The target is DNA-directed RNA polymerase subunit beta from Gammaproteobacteria.

Target sequence: MQLKQAKKDLSEELQILEAGLFSRIRAVLVAGGVEAEKLDKLPRDRWLELGLTDEEKQNQLEQLAEQYDELKHEFEKKLEAKRRKITQGDDLAPGRAEDC

Starting minibinder sequence: SSAEIKRKVRELKKAFRESGMENDEEADEETMLEILRMMVDILRDEFGIPFEGVDYNDPESIRKALIKALGNANDEEHPGVLAYMKFLTFKMA

Computed backbone of the complex, before any changes:
């Protein structure tokens, strides 16, 4: 029960932070000439596959993709850390996790 | 204001490094509160983002408020600043 809620909370936080990143990705793509209507028809993770000929905007897009990847990596790390703490608390009597 | 943002981010980076969290160490609550409050100060004073209903003595209350603020912030002038604070806020979960 606690692990499921912790995963849900972290996932919701990740979605909030990703939405801000994708809002910026959308702005860069539109400034680079991609039609907003085209973006509305694509899943957001496919937006990063679109290439731009403007080198500066393409560099911005790649930097945003890196930020997205860093957040996902940190999400997995935090989820695993919370899984470990919660599972040890649920599976073992308090205070005896360290011997296993 | 750009100079102030850079100064405050430099102080934030120093505090984060001194906390040990950059090396995946756990920080005590007082250290976490300091870092979280520094991020609120930047977003509130330099980005004009309001923070209402926050318990500034509860790290999780501040962190959740930061998540919402950072998710909605537009930083075309300081793109690396928001990215850094998003990372810090998530790492401190």
């Amino acid at each position: 029960m606690q692990l499921k809620q912790a995963k849900k909370d972290l996932s919701e936080e990740l979605q909030i932070l990703e939405a801000g990143l994708f809002s910026r990705i959308r702005a860069v793509l539109v400034a680079g000439g991609v039609e907003a209507e085209k973006l509305d028809k694509l899943p957001r993770d496919r937006w990063l596959e679109l290439g731009l000929t403007d080198e500066e905007k393409q560099n911005q897009l790649e930097q945003l993709a890196e930020q997205y990847d860093e957040l996902k990596h940190e999400f997995e790390k935090k989820l695993e850390a919370k899984r470990r703490k919660i599972t040890q608390g649920d599976d073992l009597a308090p205070g005896r996790a360290e011997d296993c | 204001s750009s100079a102030e943002i850079k100064r405050k981010v430099r102080e934030l980076k120093k505090a984060f490094r001194e906390s040990g969290m950059e090396n995946d160490e756990e920080a005590d609550e007082e250290t976490m509160l300091e870092i979280l409050r520094m991020m609120v100060d930047i977003l509130r004073d330099e980005f004009g983002i309001p923070f209402e209903g926050v318990d500034y003595n509860d790290p999780e209350s501040i962190r959740k408020a930061l998540i919402k603020a950072l998710g909605n912030a537009n930083d075309e002038e300081h793109p690396g600043v928001l990215a850094y604070m998003k990372f810090l806020t998530f790492k401190m979960a």

Every structure and outcome here is a computed prediction, and none has been measured in an experiment.

## Mutant 1: binder position 91

In your opinion, does Lys91 to Met push the predicted affinity up or down? Down. Lys91, on helix 4, packs against target Glu74 and forms a salt bridge with it. Met cannot keep that charge pairing, which may be why the mutant has no reliably modelled pose. The starting design remains the running best.

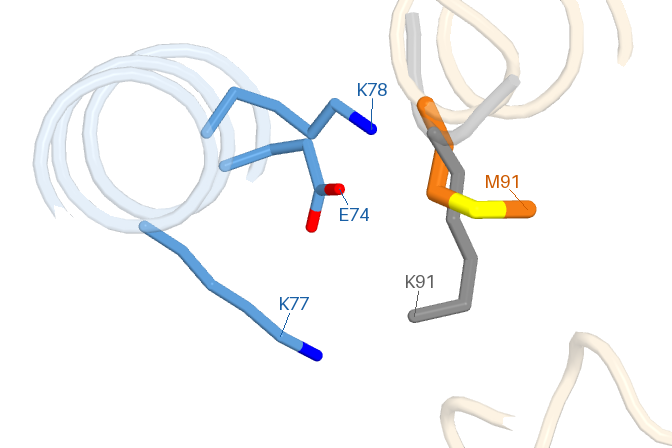
Lys91 to Met beside target Glu74, Lys77 and Lys78, with the old side chain gray, the new one orange and target residues blue. These views use one predicted model apiece and draw its polar contacts as dashes; the discussion ignores those that don't recur across predictions.

## Mutant 2: binder positions 79 and 91

Is the mutant with Pro79 to Gly and Lys91 to Tyr expected to bind worse? Yes, far worse. Pro79, on helix 4, only grazes target Arg24 and Gln67. Gly may loosen the helix and Tyr cannot form the salt bridge to target Glu74, but the pose is uncertain and the two effects cannot be separated. Neither edit is kept.

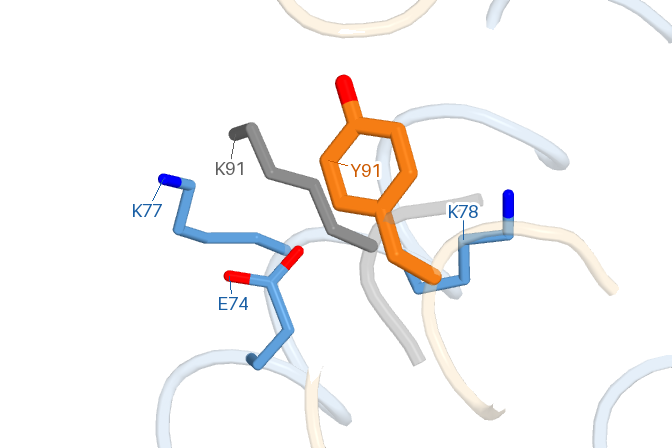
Lys91 to Tyr beside target Glu74, Lys77 and Lys78.

## Mutant 3: binder positions 83 and 86

Would Ala83 to Gln with Lys86 to Arg compromise the binder's hold? Unlikely; the hold is predicted to tighten greatly. On helix 4, Gln83 keeps the contact with target Gln67 and reaches Leu21, while Arg86 keeps target Leu17 and adds Gly20. Binder Asn74 also gains a hydrogen bond to target Ser23. The wider contact plausibly helps, though neither edit can be credited alone. Both enter the running best.

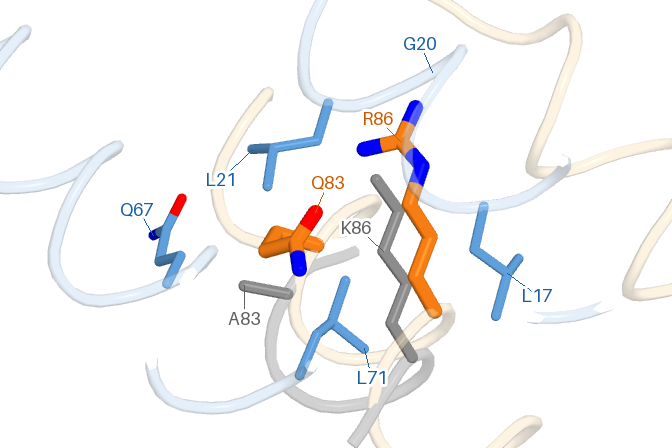
Ala83 to Gln and Lys86 to Arg among target Leu17, Gly20, Leu21, Gln67 and Leu71.

## Mutant 4: binder position 80

May I ask whether Gly80 to Pro is bad news for predicted binding? Yes, it is bad news. Neither residue touches the target consistently, so contacts do not explain this. A second proline straight after binder Pro79 might strain helix 4. Gly80 stays.

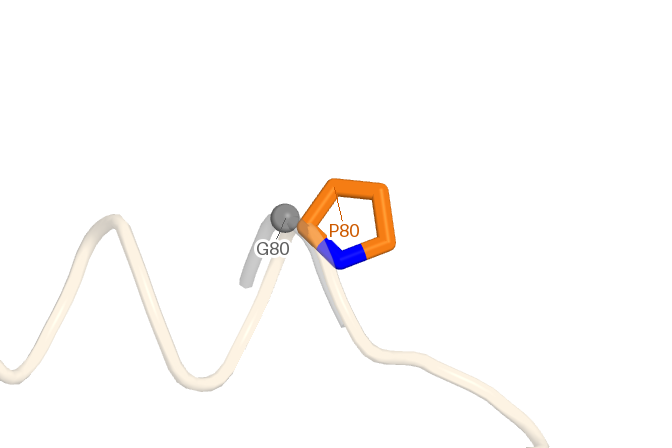
Gly80 to Pro, with no target residue near enough to be drawn.

## Mutant 5: binder position 86

Would you say Arg86 to Ala moves the computed affinity up or down? Up. Arg86 rests against target Leu17 and Gly20, whereas Ala only brushes Leu17 and Arg24. However, target Arg24 now makes hydrogen bonds involving the backbone at binder Leu70 and Ala73, and packs against binder Asn74. Removing a bulky positive side chain may let this arginine settle in. Ala86 joins the running best.

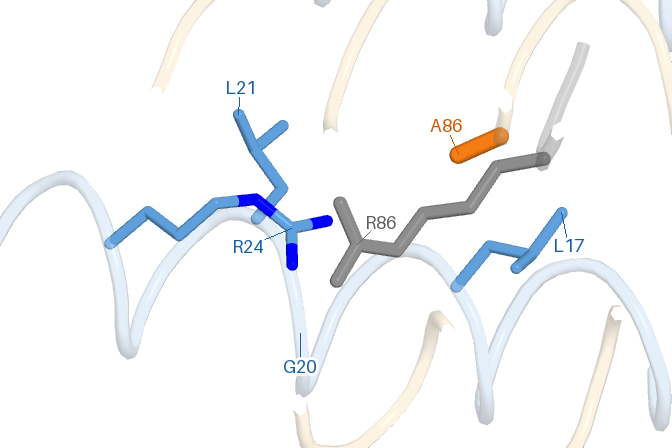
Arg86 to Ala near target Leu17, Gly20, Leu21 and Arg24.

## Mutant 6: binder position 77

Is the Glu77 to Asp mutant going to bind worse? No, it is predicted to bind better. In a binder loop, Glu77 makes a backbone hydrogen bond to target Gln60, which the shorter Asp hardly contacts. The contacts offer no clear reason for the gain. Asp77 is carried forward.

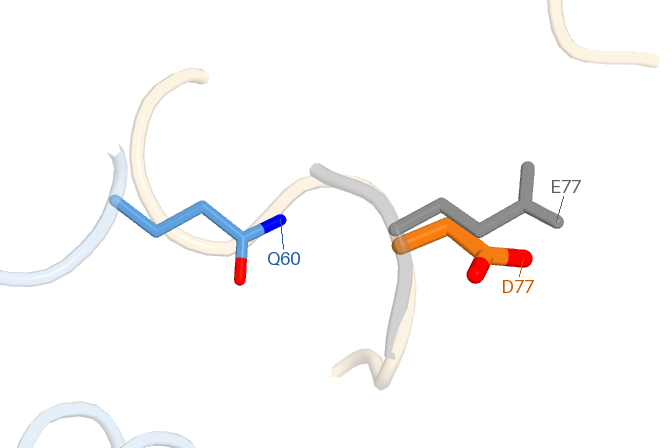
Glu77 to Asp beside target Gln60.

## Mutant 7: binder position 83

Would Gln83 to Glu weaken the modelled hold on the target? Yes, severely. In the running best, Gln83 lies against target Leu21, Leu64 and Gln67 and hydrogen bonds to Arg24. Glu keeps the packing and forms a salt bridge with that arginine, but hydrogen bonds from binder Gly71 and Asn74 to target Gly20 and Ser23 disappear. A charge among leucines may be costly and may disturb the neighboring bonds. Gln83 stays.

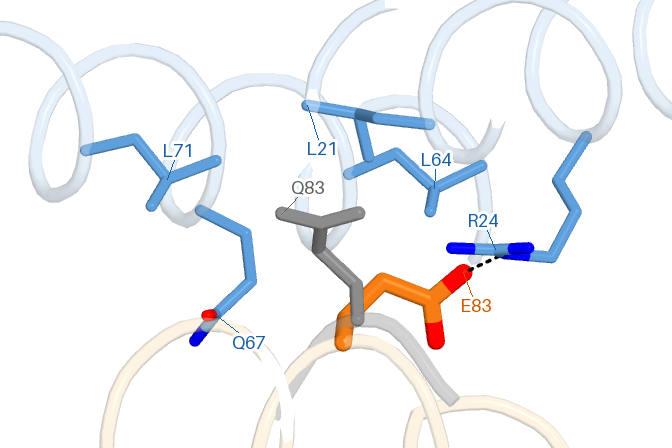
Gln83 to Glu among target Leu21, Arg24, Leu64, Gln67 and Leu71.

## Mutant 8: binder position 70

If you don't mind my asking, is Leu70 to Asn bad news for binding? Yes, according to the prediction. This helix 3 position keeps its backbone hydrogen bond to target Arg24, but binder Phe90 loses touch with target Leu14. A polar replacement for leucine may shift how the binder's helices sit. Leu70 is retained.

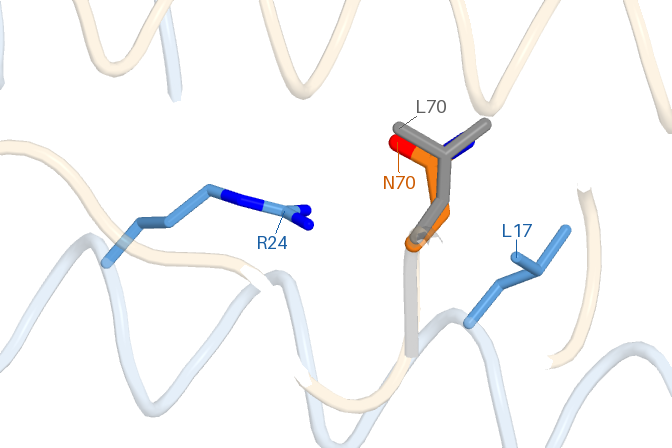
Leu70 to Asn near target Leu17 and Arg24.

## Mutant 9: binder positions 24 and 70

Which way do you think Asp24 to Pro and Leu70 to Ile push the predicted affinity? Far down. In its loop, Pro24 loses the salt bridge that Asp makes with target Lys77. Ile70 meets target Leu17 but gives up the backbone hydrogen bond to target Arg24, and binder Asn74 loses its bond to the backbone of target Ser23. Either edit could be responsible, and both are dropped.

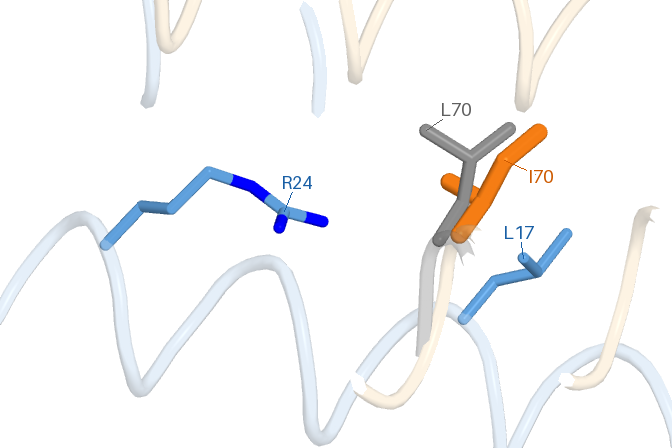
Leu70 to Ile near target Leu17 and Arg24.

## Mutant 10: binder position 90

Is the Phe90 to Glu mutant predicted to bind worse? Yes, much worse. From helix 4, Phe90 nestles among target Leu10, Glu13, Leu14, Leu17, Leu71, Glu74, Phe75 and Lys78. Glu packs against only target Leu71, Glu74 and Phe75, and brings a like charge close to Glu13. This largely greasy patch appears poorly suited to an acid. Phe90 stays.

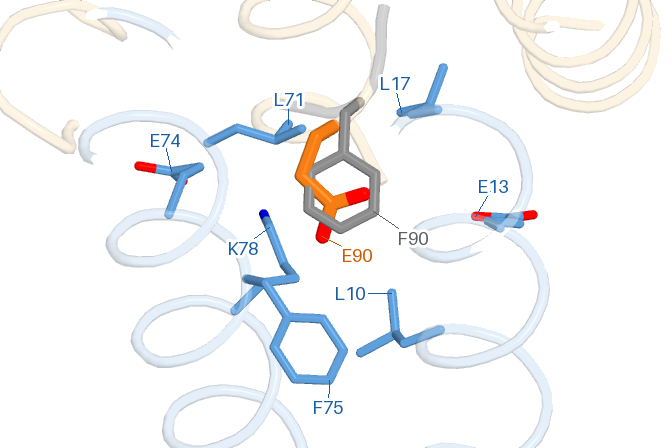
Phe90 to Glu among target Leu10, Glu13, Leu17, Leu71, Glu74, Phe75 and Lys78.

## Mutant 11: binder positions 79 and 86

Would Pro79 to Lys with Ala86 to Ile compromise the binder's hold? Yes, a large loss is predicted. Pro79 now sits against target Arg24, Val28, Gln60 and Leu64. Lys might repel that arginine and Ile might crowd it, but the mutant cannot be placed with confidence, so both ideas are guesses. The running best is unchanged.

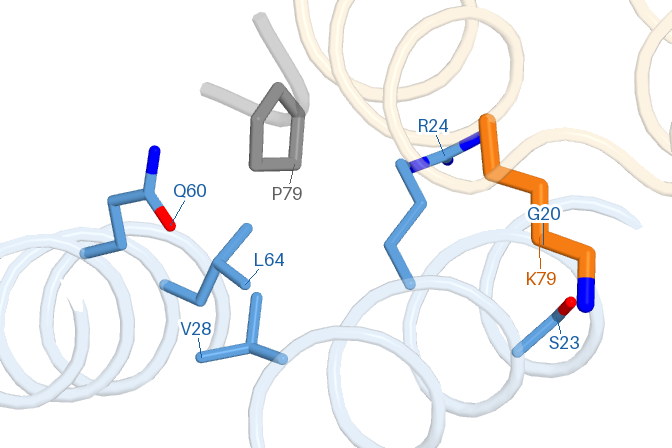
Pro79 to Lys, laid onto the earlier design's pose, near target Arg24, Val28, Gln60 and Leu64.

## Mutant 12: binder positions 67 and 91

May I ask whether Ile67 to Val with Lys91 to Trp is bad news for computed binding? Yes, very bad news. On helix 3, Val still touches target Glu13, Ile16 and Leu17, as Ile does. Trp91 still leans on target Glu74 but forms no salt bridge, and binder Gly80 loses its backbone hydrogen bond to target Gln67. The missing charge fits the earlier results at position 91, though Val may contribute. Neither edit is kept.

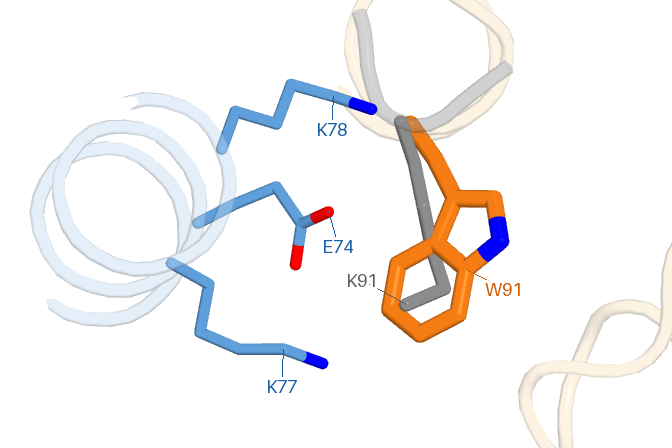
Lys91 to Trp beside target Glu74, Lys77 and Lys78.

## Mutant 13: binder position 74

In your view, does Asn74 to Glu send the expected affinity up or down? Down. From a binder loop, Asn74 hydrogen bonds to both the side chain and backbone of target Ser23 and rests on target Arg24. Glu keeps only the bond to the serine side chain, perhaps because it is longer and lacks the amide's hydrogen bond donor. Asn74 stays.

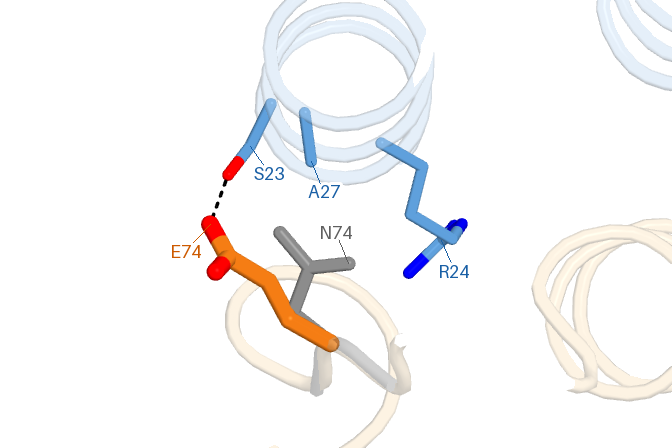
Asn74 to Glu beside target Ser23, Arg24 and Ala27.

## Mutant 14: binder position 87

Is the Phe87 to Lys mutant going to bind worse? Yes, that is the prediction. Phe87, on helix 4, covers target Glu70 and Glu74. Lys forms a salt bridge with the first but leaves the second, and the backbone bond between binder Gly80 and target Gln67 is lost. The broad ring seems worth more than the new charge pair. Phe87 is retained.

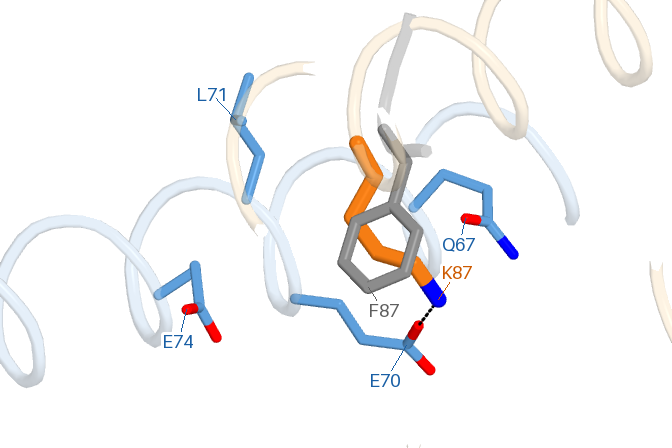
Phe87 to Lys near target Gln67, Glu70, Leu71 and Glu74.

## Mutant 15: binder positions 86 and 93

Would Ala86 to Asn with Ala93 to Tyr loosen the predicted hold? Yes, greatly. Ala86 skims target Leu17 and Arg24, while Ala93, at the binder's end, makes a backbone hydrogen bond to target Lys78. Extra bulk at either site could interfere, but no trustworthy pose emerges to show how. Both alanines stay.

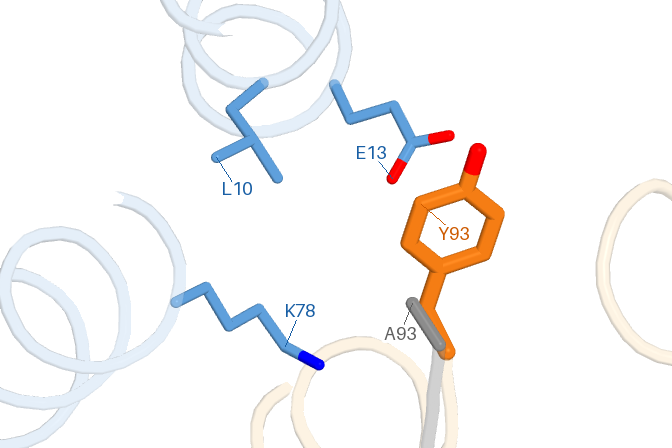
Ala93 to Tyr near target Leu10, Glu13 and Lys78.

## Mutant 16: binder positions 83 and 90

Might I ask whether Gln83 to Asn with Phe90 to Trp is bad news for modelled binding? Yes, very bad. Asn83 keeps the partners of Gln and adds a hydrogen bond to target Gln67, and Trp90 touches the same target residues as Phe. The contacts therefore leave the loss unexplained, although the shorter amide or larger ring may fit less snugly. Neither edit is kept.

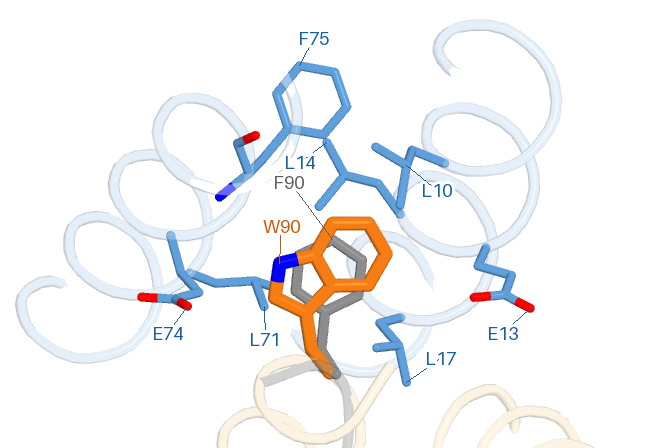
Phe90 to Trp among target Leu10, Glu13, Leu14, Leu17, Leu71, Glu74 and Phe75.

## What the predictions favor

The overall best is mutant 6, which carries Glu77 to Asp, Ala83 to Gln and Lys86 to Ala and is predicted to bind far better than the start.

Final sequence: SSAEIKRKVRELKKAFRESGMENDEEADEETMLEILRMMVDILRDEFGIPFEGVDYNDPESIRKALIKALGNANDEDHPGVLQYMAFLTFKMA

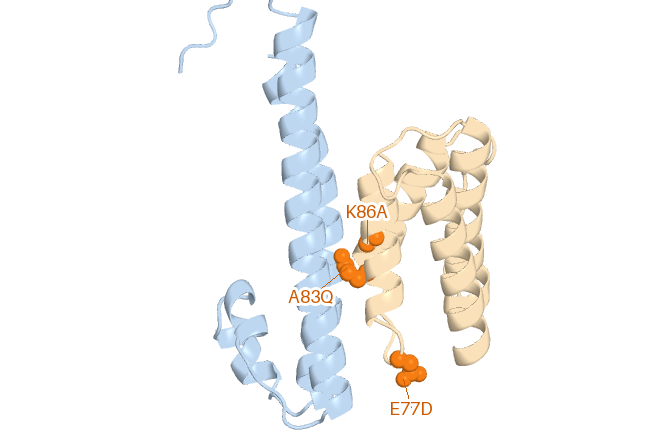
The final complex, with the target pale blue, the binder pale orange and the side chains that differ from the start as orange spheres.

The predictions favor a binder whose helix 4 carries most of the interface. Phe90 fills the patch around target Leu14, Leu17, Leu71 and Phe75, Phe87 covers target Glu70 and Glu74, and Lys91 supplies a positive partner for that same Glu74. Neutral Gln83 suits a site where target Leu21 and Leu64 adjoin Arg24.

Around target Arg24, Ser23 and Gly20, they favor an intact hydrogen bond network, with hydrophobic Leu at binder position 70, the Asn amide at 74 and small Ala at 86. Asp is preferred to Glu at binder position 77, for no clear reason. Binder Asp24, Ile67, Pro79 and Ala93 also contact the target, but are edited only in pairs, so their individual needs remain open.

On the binder, the predictions argue against acids at 74, 83 and 90, proline at 80, arginine at 86 and losing the charge at 91. They also caution against chasing salt bridges: the new ones at 83 and 87 both come with lost contacts elsewhere and weaker predicted binding.